# Side-chain replacements in a minibinder against a YgjP-like metallopeptidase

The target is a YgjP-like metallopeptidase domain-containing protein from Bacillota, and the sequence used may represent one domain of it. The site comprises a β-strand near the N-terminus, an adjacent helical surface bearing aromatic side chains, and strands and loops rich in arginine and lysine.

Target sequence: MHNYTLIRSKRRTISLRIAQNCDVIVRAPLFCSKITIDKFVADHESWIEKHIKIKKNEPSIEELTKEQIKCLKIKAKKELTEKTRIYSEKIGLYPAYVKITSASRRFGSCTQKNGICYSYRLMLYPEKAIDYVVVHELCHLKHKNHQKPFYDLVKMHMPDYKQRDKLLKTATRIP

Starting design, a 78-residue minibinder: MKDFDVLFKLLGKDKEVDDIFDELEEEFYEENEDGDDDDFLNYIMDYDPTDEEFEKIKKFFEKNKEQLEEIGFIEVFL

A model of the two together, with the target as the first chain:
Amino acid sequence: MHNYTLIRSKRRTISLRIAQNCDVIVRAPLFCSKITIDKFVADHESWIEKHIKIKKNEPSIEELTKEQIKCLKIKAKKELTEKTRIYSEKIGLYPAYVKITSASRRFGSCTQKNGICYSYRLMLYPEKAIDYVVVHELCHLKHKNHQKPFYDLVKMHMPDYKQRDKLLKTATRIP
Amino acid sequence: MKDFDVLFKLLGKDKEVDDIFDELEEEFYEENEDGDDDDFLNYIMDYDPTDEEFEKIKKFFEKNKEQLEEIGFIEVFL
Repeated sequence: MHNYTLIRSKRRTISLRIAQNCDVIVRAPLFCSKITIDKFVADHESWIEKHIKIKKNEPSIEELTKEQIKCLKIKAKKELTEKTRIYSEKIGLYPAYVKITSASRRFGSCTQKNGICYSYRLMLYPEKAIDYVVVHELCHLKHKNHQKPFYDLVKMHMPDYKQRDKLLKTATRIP
Repeated sequence: MKDFDVLFKLLGKDKEVDDIFDELEEEFYEENEDGDDDDFLNYIMDYDPTDEEFEKIKKFFEKNKEQLEEIGFIEVFL
């Protein structure tokens, strides 16, 4: 039987995941019995063995390394902070801060604290697309939604924003 | 990681859960600028959804069970 790490929390499911380092991680409800958890792991032994082998044999050449991501974050911090400064002066809207993150679902966001966060993945796109995301997030300092006044403001400062947005949809991201 | 990419692609295709996980990503990275994909995954795995959110997440997992299990995610609803 495989050793596993048990994490108990307020949840309504039992979850099983194989971590990158091949650790078997089980998340279970606070009051789920150890017998039930042990049976769940035993029932998935073949699945566990399969995915441990997959992780050990997974090619790393096709993914960005941690060092490559670190370098990309440094480049993003420098370039996106400068672009944000430039467009802030043109638009007259100033964020409280600029942060670079590993977010994968969105290229940028504007928080309730008027901070702007960009994913380092944005740097993998054409400059016109990058500029659009910067302007988009700055306009969120004034309009916290995607209704007509928000898009009117974006269009005022970047009339071709629809064409630039298409570049985000057609470009292939590196993993 | 490949399994993160597939998971987040599946999440992005499901309109009922997309907004939930977009909000979680924003919340996580607001407080954890230096976090990575594993840190975010742990954050969402520890999230305690509302009853309405839970039903949407349950439907997502039921719809995509085979794909999720193939990429290394097993979730059993009690």

The binder has four helices and a C-terminal strand that pairs with the target's strand. All structures and outcomes described here are computed predictions, plausible but untested by experiment. Each variant is made from, and compared with, the best design so far, called the parent.

## The binder's strand and acidic helices

K2N with F73L is predicted to be favorable for binding the target. Binder position 2 goes from grazing target E58 to having no steady contact, while L73 rests against target R17, as the phenylalanine does. Nearby, binder G72 gains a backbone hydrogen bond with target I18, and binder D38 a salt bridge with target R17. The smaller leucine may let the strand settle more closely, but neither replacement is tested alone. Both are carried forward.

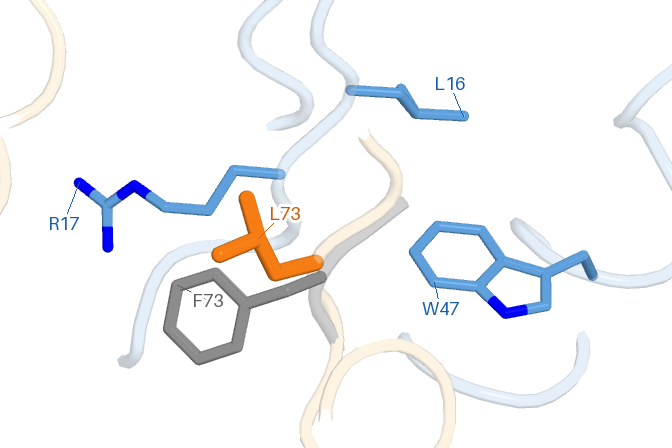
Binder F73L beside target L16, R17 and W47, with the old side chain in gray, the new one in orange and target residues in blue. The close-ups each come from a single predicted structure, whose polar contacts are dashed; the description keeps to bonds found in a majority of the models.

The modelled interaction between the target and the D22E/D37R variant is essentially unaffected. Binder E22 keeps the salt bridge to target R106 but not that to R105. Binder position 37 exchanges a hydrogen bond to target S104 for a positive charge close to target R121. This potential repulsion carries no evident net cost here, and the parent is retained.

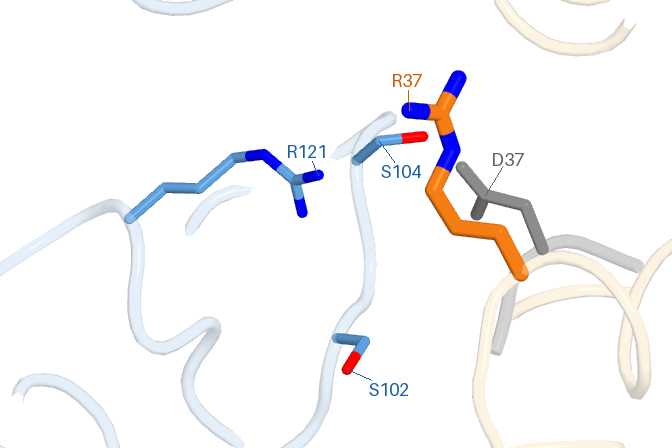
Binder D37R with target S102, S104 and R121.

Carrying D37N, the binder is about equal to the parent in predicted binding. The neutral amide gives up the hydrogen bond to target S104 and bonds instead to target R121 and the S102 backbone. One polar arrangement appears to substitute for another, and the replacement is not kept.

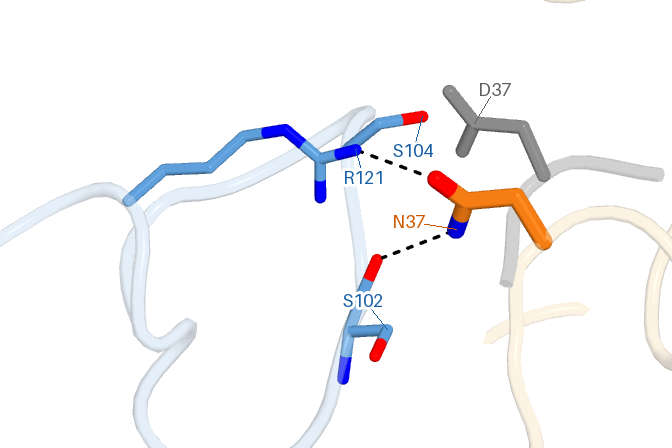
Binder D37N with target S102, S104 and R121.

E23R with E25Q has no appreciable effect on computed binding. Binder position 23 has no steady target contact in either form. Binder Q25 loses the glutamate's salt bridges to target R105 and R106, but still lies against R105 and hydrogen-bonds to it. A negative charge therefore seems dispensable at this position. The parent stands.

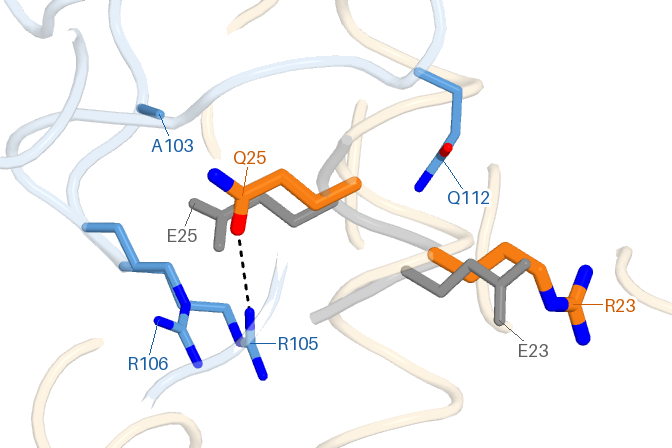
Binder E25Q and E23R with target A103, R105, R106 and Q112.

The predicted interaction with the target is little altered in the E26Y/P49D variant. Binder Y26 replaces a salt bridge to target R106 with a hydrogen bond and adds packing against target S109. Binder D49 loses the backbone hydrogen bond that proline makes to target R12. Gains and losses may cancel, and neither replacement is adopted.

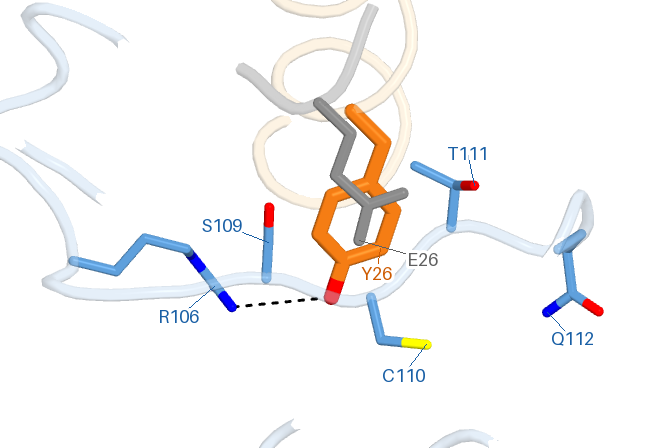
Binder E26Y with target R106, S109, C110, T111 and Q112.

With E33Q and E69I, the binder is expected to bind much as the parent does. Binder Q33 preserves the packing against target K99 and I100 and the hydrogen bond to the I100 backbone. Binder position 69 bonds to target W47 and H51 through its main chain, which isoleucine also supplies. Its added packing against W47 brings no evident net gain, so the parent remains.

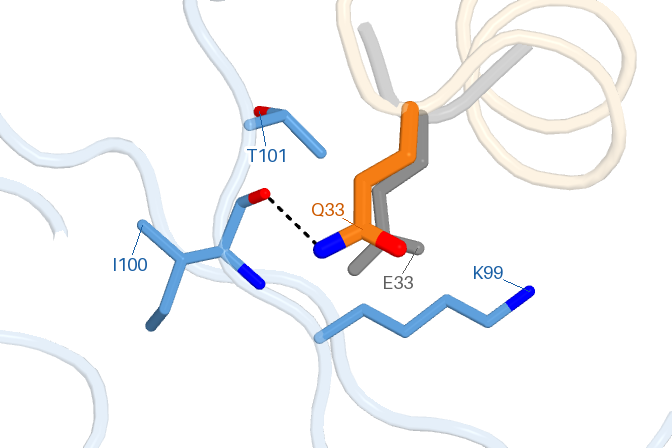
Binder E33Q with target K99, I100 and T101.

M45L with I71M is predicted to be roughly neutral. Binder L45 reproduces the methionine's backbone hydrogen bond to target R11 and its packing against target R27. Either residue at binder position 71 only brushes target H51 and K55. These conservative hydrophobic exchanges are not carried forward.

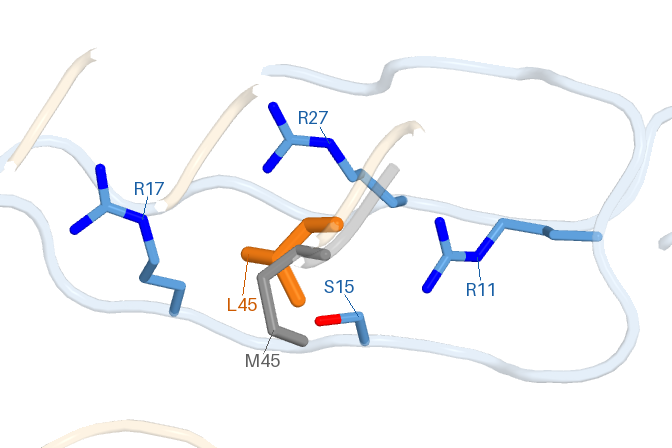
Binder M45L with target R11, S15, R17 and R27.

## The target loop around R105

The modelled interaction between the target and the E25Y/D48S variant benefits. Binder Y25 gives up salt bridges to target R105 and R106, but lies against A103 and R105 and hydrogen-bonds to the backbone of S104 and R105. Binder S48 loses the aspartate's packing and salt bridge with target K10. Tyrosine plausibly suits the loop because its ring covers nonpolar surface while its hydroxyl reaches the main chain, although this variant does not separate the two replacements. Both enter the parent.

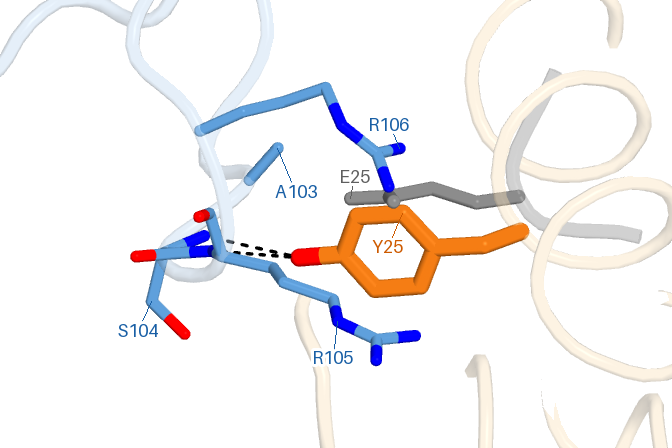
Binder E25Y with target A103, S104, R105 and R106.

Carrying D37R alone, the binder is greatly impaired in predicted binding. Again the hydrogen bond to target S104 is lost, and the arginine approaches target R121. Repulsion may contribute, but the same approach is tolerated alongside D22E in the earlier parent. The cost thus seems to depend on the surrounding sequence, in a way the contacts do not explain. Binder D37 is retained.

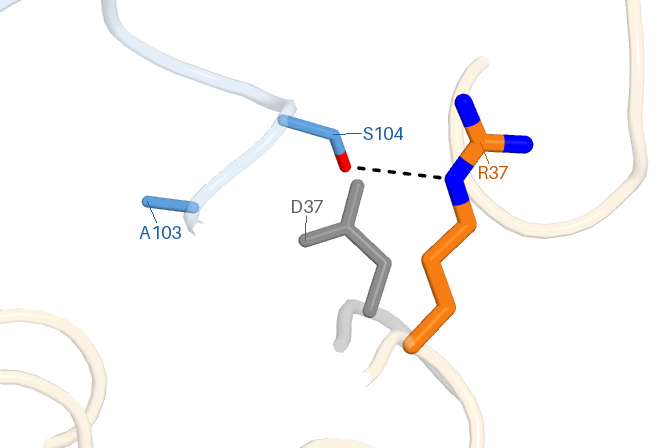
Binder D37R with target A103 and S104.

G12N is favorable for computed binding. Glycine in the binder's first helix scarcely reaches target R105, whereas asparagine hydrogen-bonds to it. Binder D3 also gains a hydrogen bond to target Q20. An amide oxygen is a good acceptor for a guanidinium group, so the gain probably reflects fuller engagement of this arginine. The variant becomes the parent.

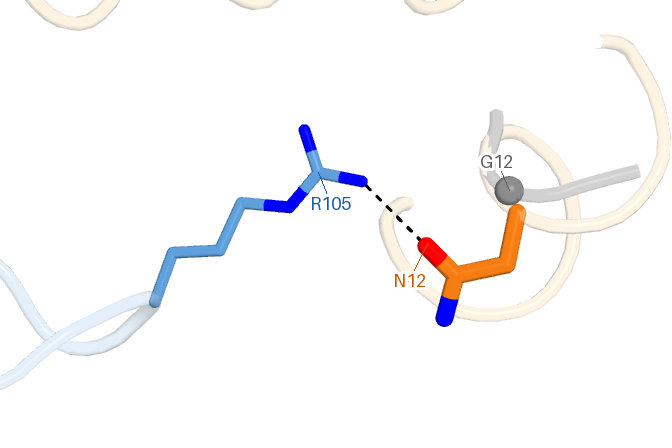
Binder G12N with target R105.

## The paired strands and the helix contacts

The predicted interaction between the target and the V76Y variant suffers severely. Binder Y76 keeps the backbone pairing with target I14 and the contact with target F40, and adds packing against I14, so the contacts alone do not account for the loss. A compact, β-branched valine may fit this strand position better than a bulky ring with a polar tip. Valine stays.

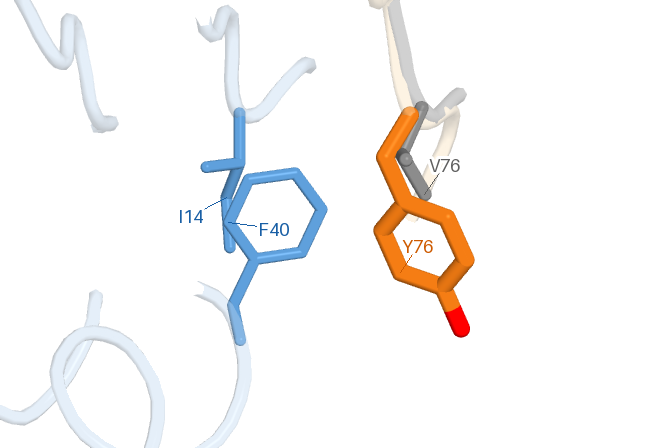
Binder V76Y with target I14 and F40.

With Y25E and S48E, the binder is impaired in modelled binding relative to the parent. Binder E25 recovers salt bridges to target R105 and R106, but loses the tyrosine's contact with A103 and its hydrogen bonds to the loop backbone. Binder E48 lies against target K10, which serine hardly reaches. The restored charges apparently fail to make up for the tyrosine, though either replacement could contribute. Neither is kept.

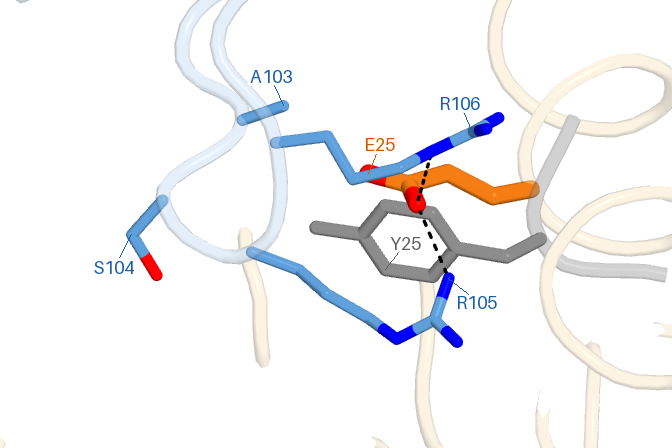
Binder Y25E with target A103, S104, R105 and R106.

D3S with E70D has little effect on predicted binding. Binder S3 loses the hydrogen bond to target Q20 and the salt bridge to target K55, and the shorter binder D70 loses the salt bridge to target K50. Ion pairs with flexible lysines often contribute little in water, which may apply here. The parent is unchanged.

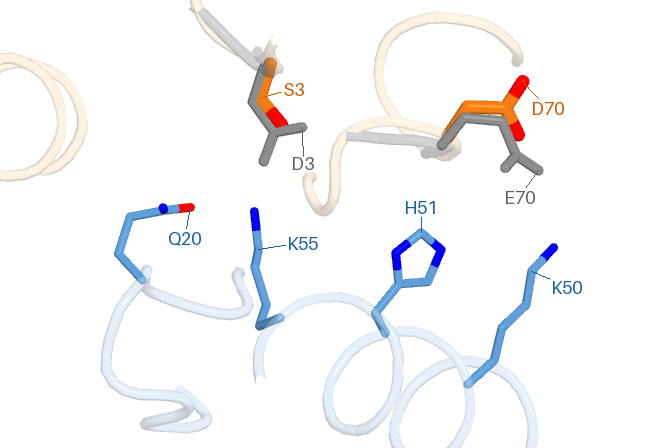
Binder D3S and E70D with target Q20, K50, H51 and K55.

The computed interaction with the target suffers in the Y25E/E70D variant. Binder E25 forms a salt bridge with target R105, but again lacks the packing against A103 and the bonds to the loop backbone. Binder D70 no longer pairs with target K50. Because E70D is tolerated alongside D3S, removal of the tyrosine is the likelier cause. The variant is set aside.

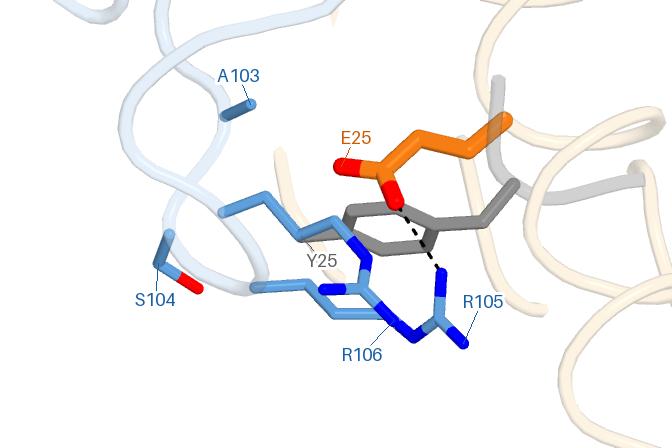
Binder Y25E beside target A103, S104, R105 and R106.

Carrying D18N and Y25E, the binder is predicted to bind less well than the parent. Binder N18 loses a salt bridge to target R105. Binder E25 pairs with target R105 and R106, at the expense of the tyrosine's contacts with A103 and the loop backbone. The share due to D18N is unknown, but the result matches the other returns to glutamate. The parent is retained.

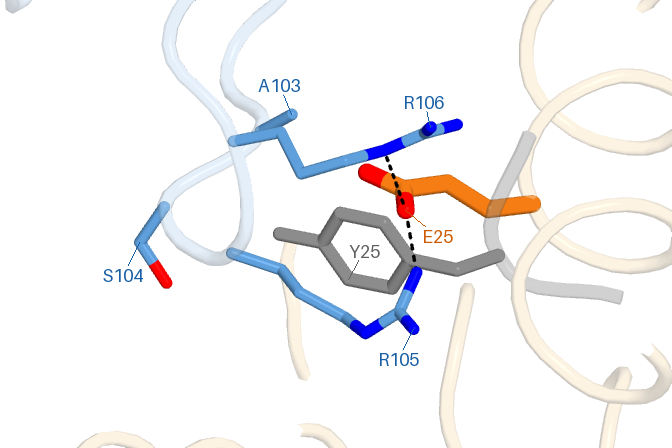
Binder Y25E and target residues A103, S104, R105 and R106.

E70D alone has no appreciable effect on modelled binding and is not adopted. The salt bridge to target K50 disappears, leaving only a glancing contact with target H51. This supports the inference that the deficit of the Y25E/E70D variant comes from losing binder Y25.

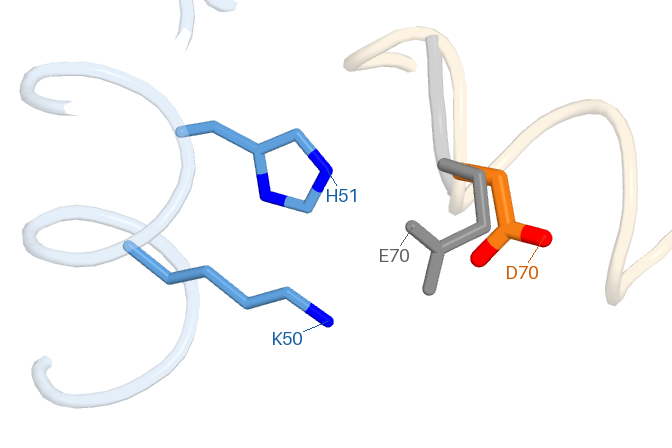
Binder E70D with target K50 and H51.

The predicted interaction between the target and the F8V/I74L variant suffers greatly. Binder V8 still touches target R105, but the hydrogen bond from binder N12 to that arginine is lost. Binder L74 keeps its backbone pairing with target L16 and its contacts with H44 and W47, while its side chain shifts from target L16 toward F40. The smaller valine may support R105 less well, and leucine may suit the strand less than β-branched isoleucine. These effects cannot be separated, and neither replacement is kept.

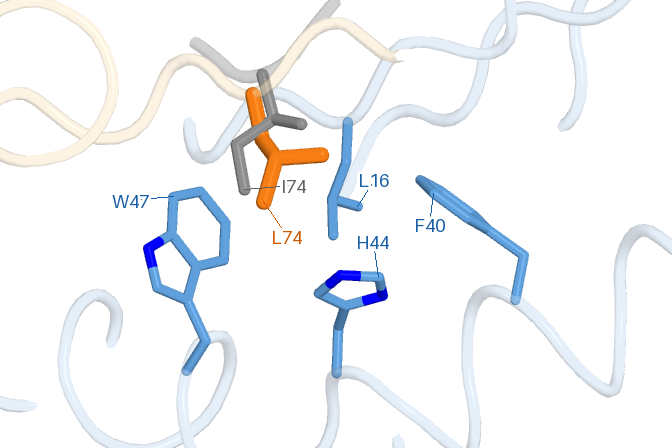
Binder I74L with target L16, F40, H44 and W47.

Carrying D3S alone, the binder is essentially unchanged in predicted binding. Serine forfeits the hydrogen bond to target Q20 and the salt bridge to target K55, as it does alongside E70D. Both contacts appear dispensable, and the parent stands.

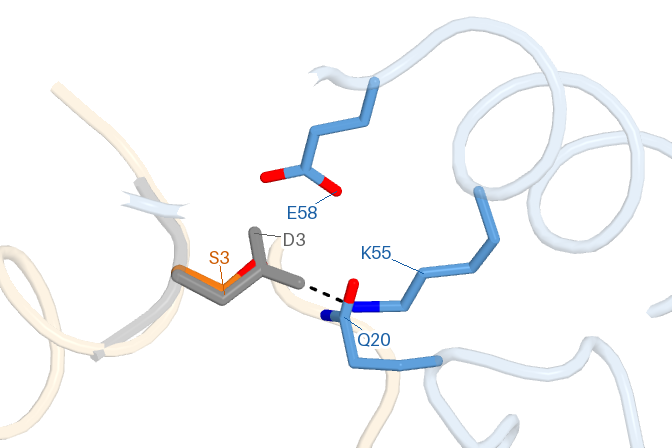
Binder D3S with target Q20, K55 and E58.

## The interface as a whole

The best design carries K2N, G12N, E25Y, D48S and F73L. It is predicted to bind far better than the starting design, and its interface is modelled with confidence.

Final design: MNDFDVLFKLLNKDKEVDDIFDELYEEFYEENEDGDDDDFLNYIMDYSPTDEEFEKIKKFFEKNKEQLEEIGLIEVFL

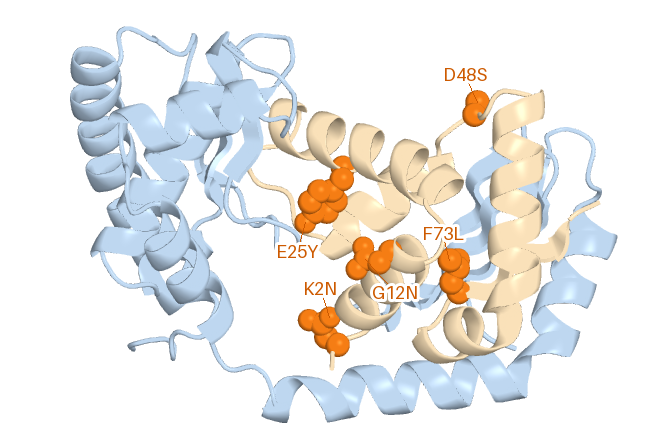
The final complex, with the target in pale blue, the binder in pale orange and side chains that differ from the start as orange spheres.

The predictions favor a binder that engages two regions. In the first, binder G72, I74, V76 and L78 pair through their backbones with target I18, L16, I14 and R12, respectively. Aliphatic side chains appear to suit this segment, with I74 against target L16, H44 and W47, and V76 against target F40. Binder L73 lies against target R17, although its predicted benefit is seen only together with K2N.

In the second, the binder surrounds target R105. The models favor a hydrogen-bonding asparagine at binder position 12, and a tyrosine at position 25 that both covers the loop and bonds to its backbone. Binder F8 adds packing, and D18, D22 and E26 supply complementary charge to target R105 and R106. Binder position 37 accepts a small polar residue, either aspartate or asparagine. Salt bridges alone are a poor guide, since those from binder positions 3 and 70 can be removed at little predicted cost.

The predictions argue against tyrosine at binder position 76, the combination of F8V and I74L, and a return to glutamate at position 25. Arginine at binder position 37, close to target R121, is also best avoided, being tolerated in one background but strongly disfavored in another.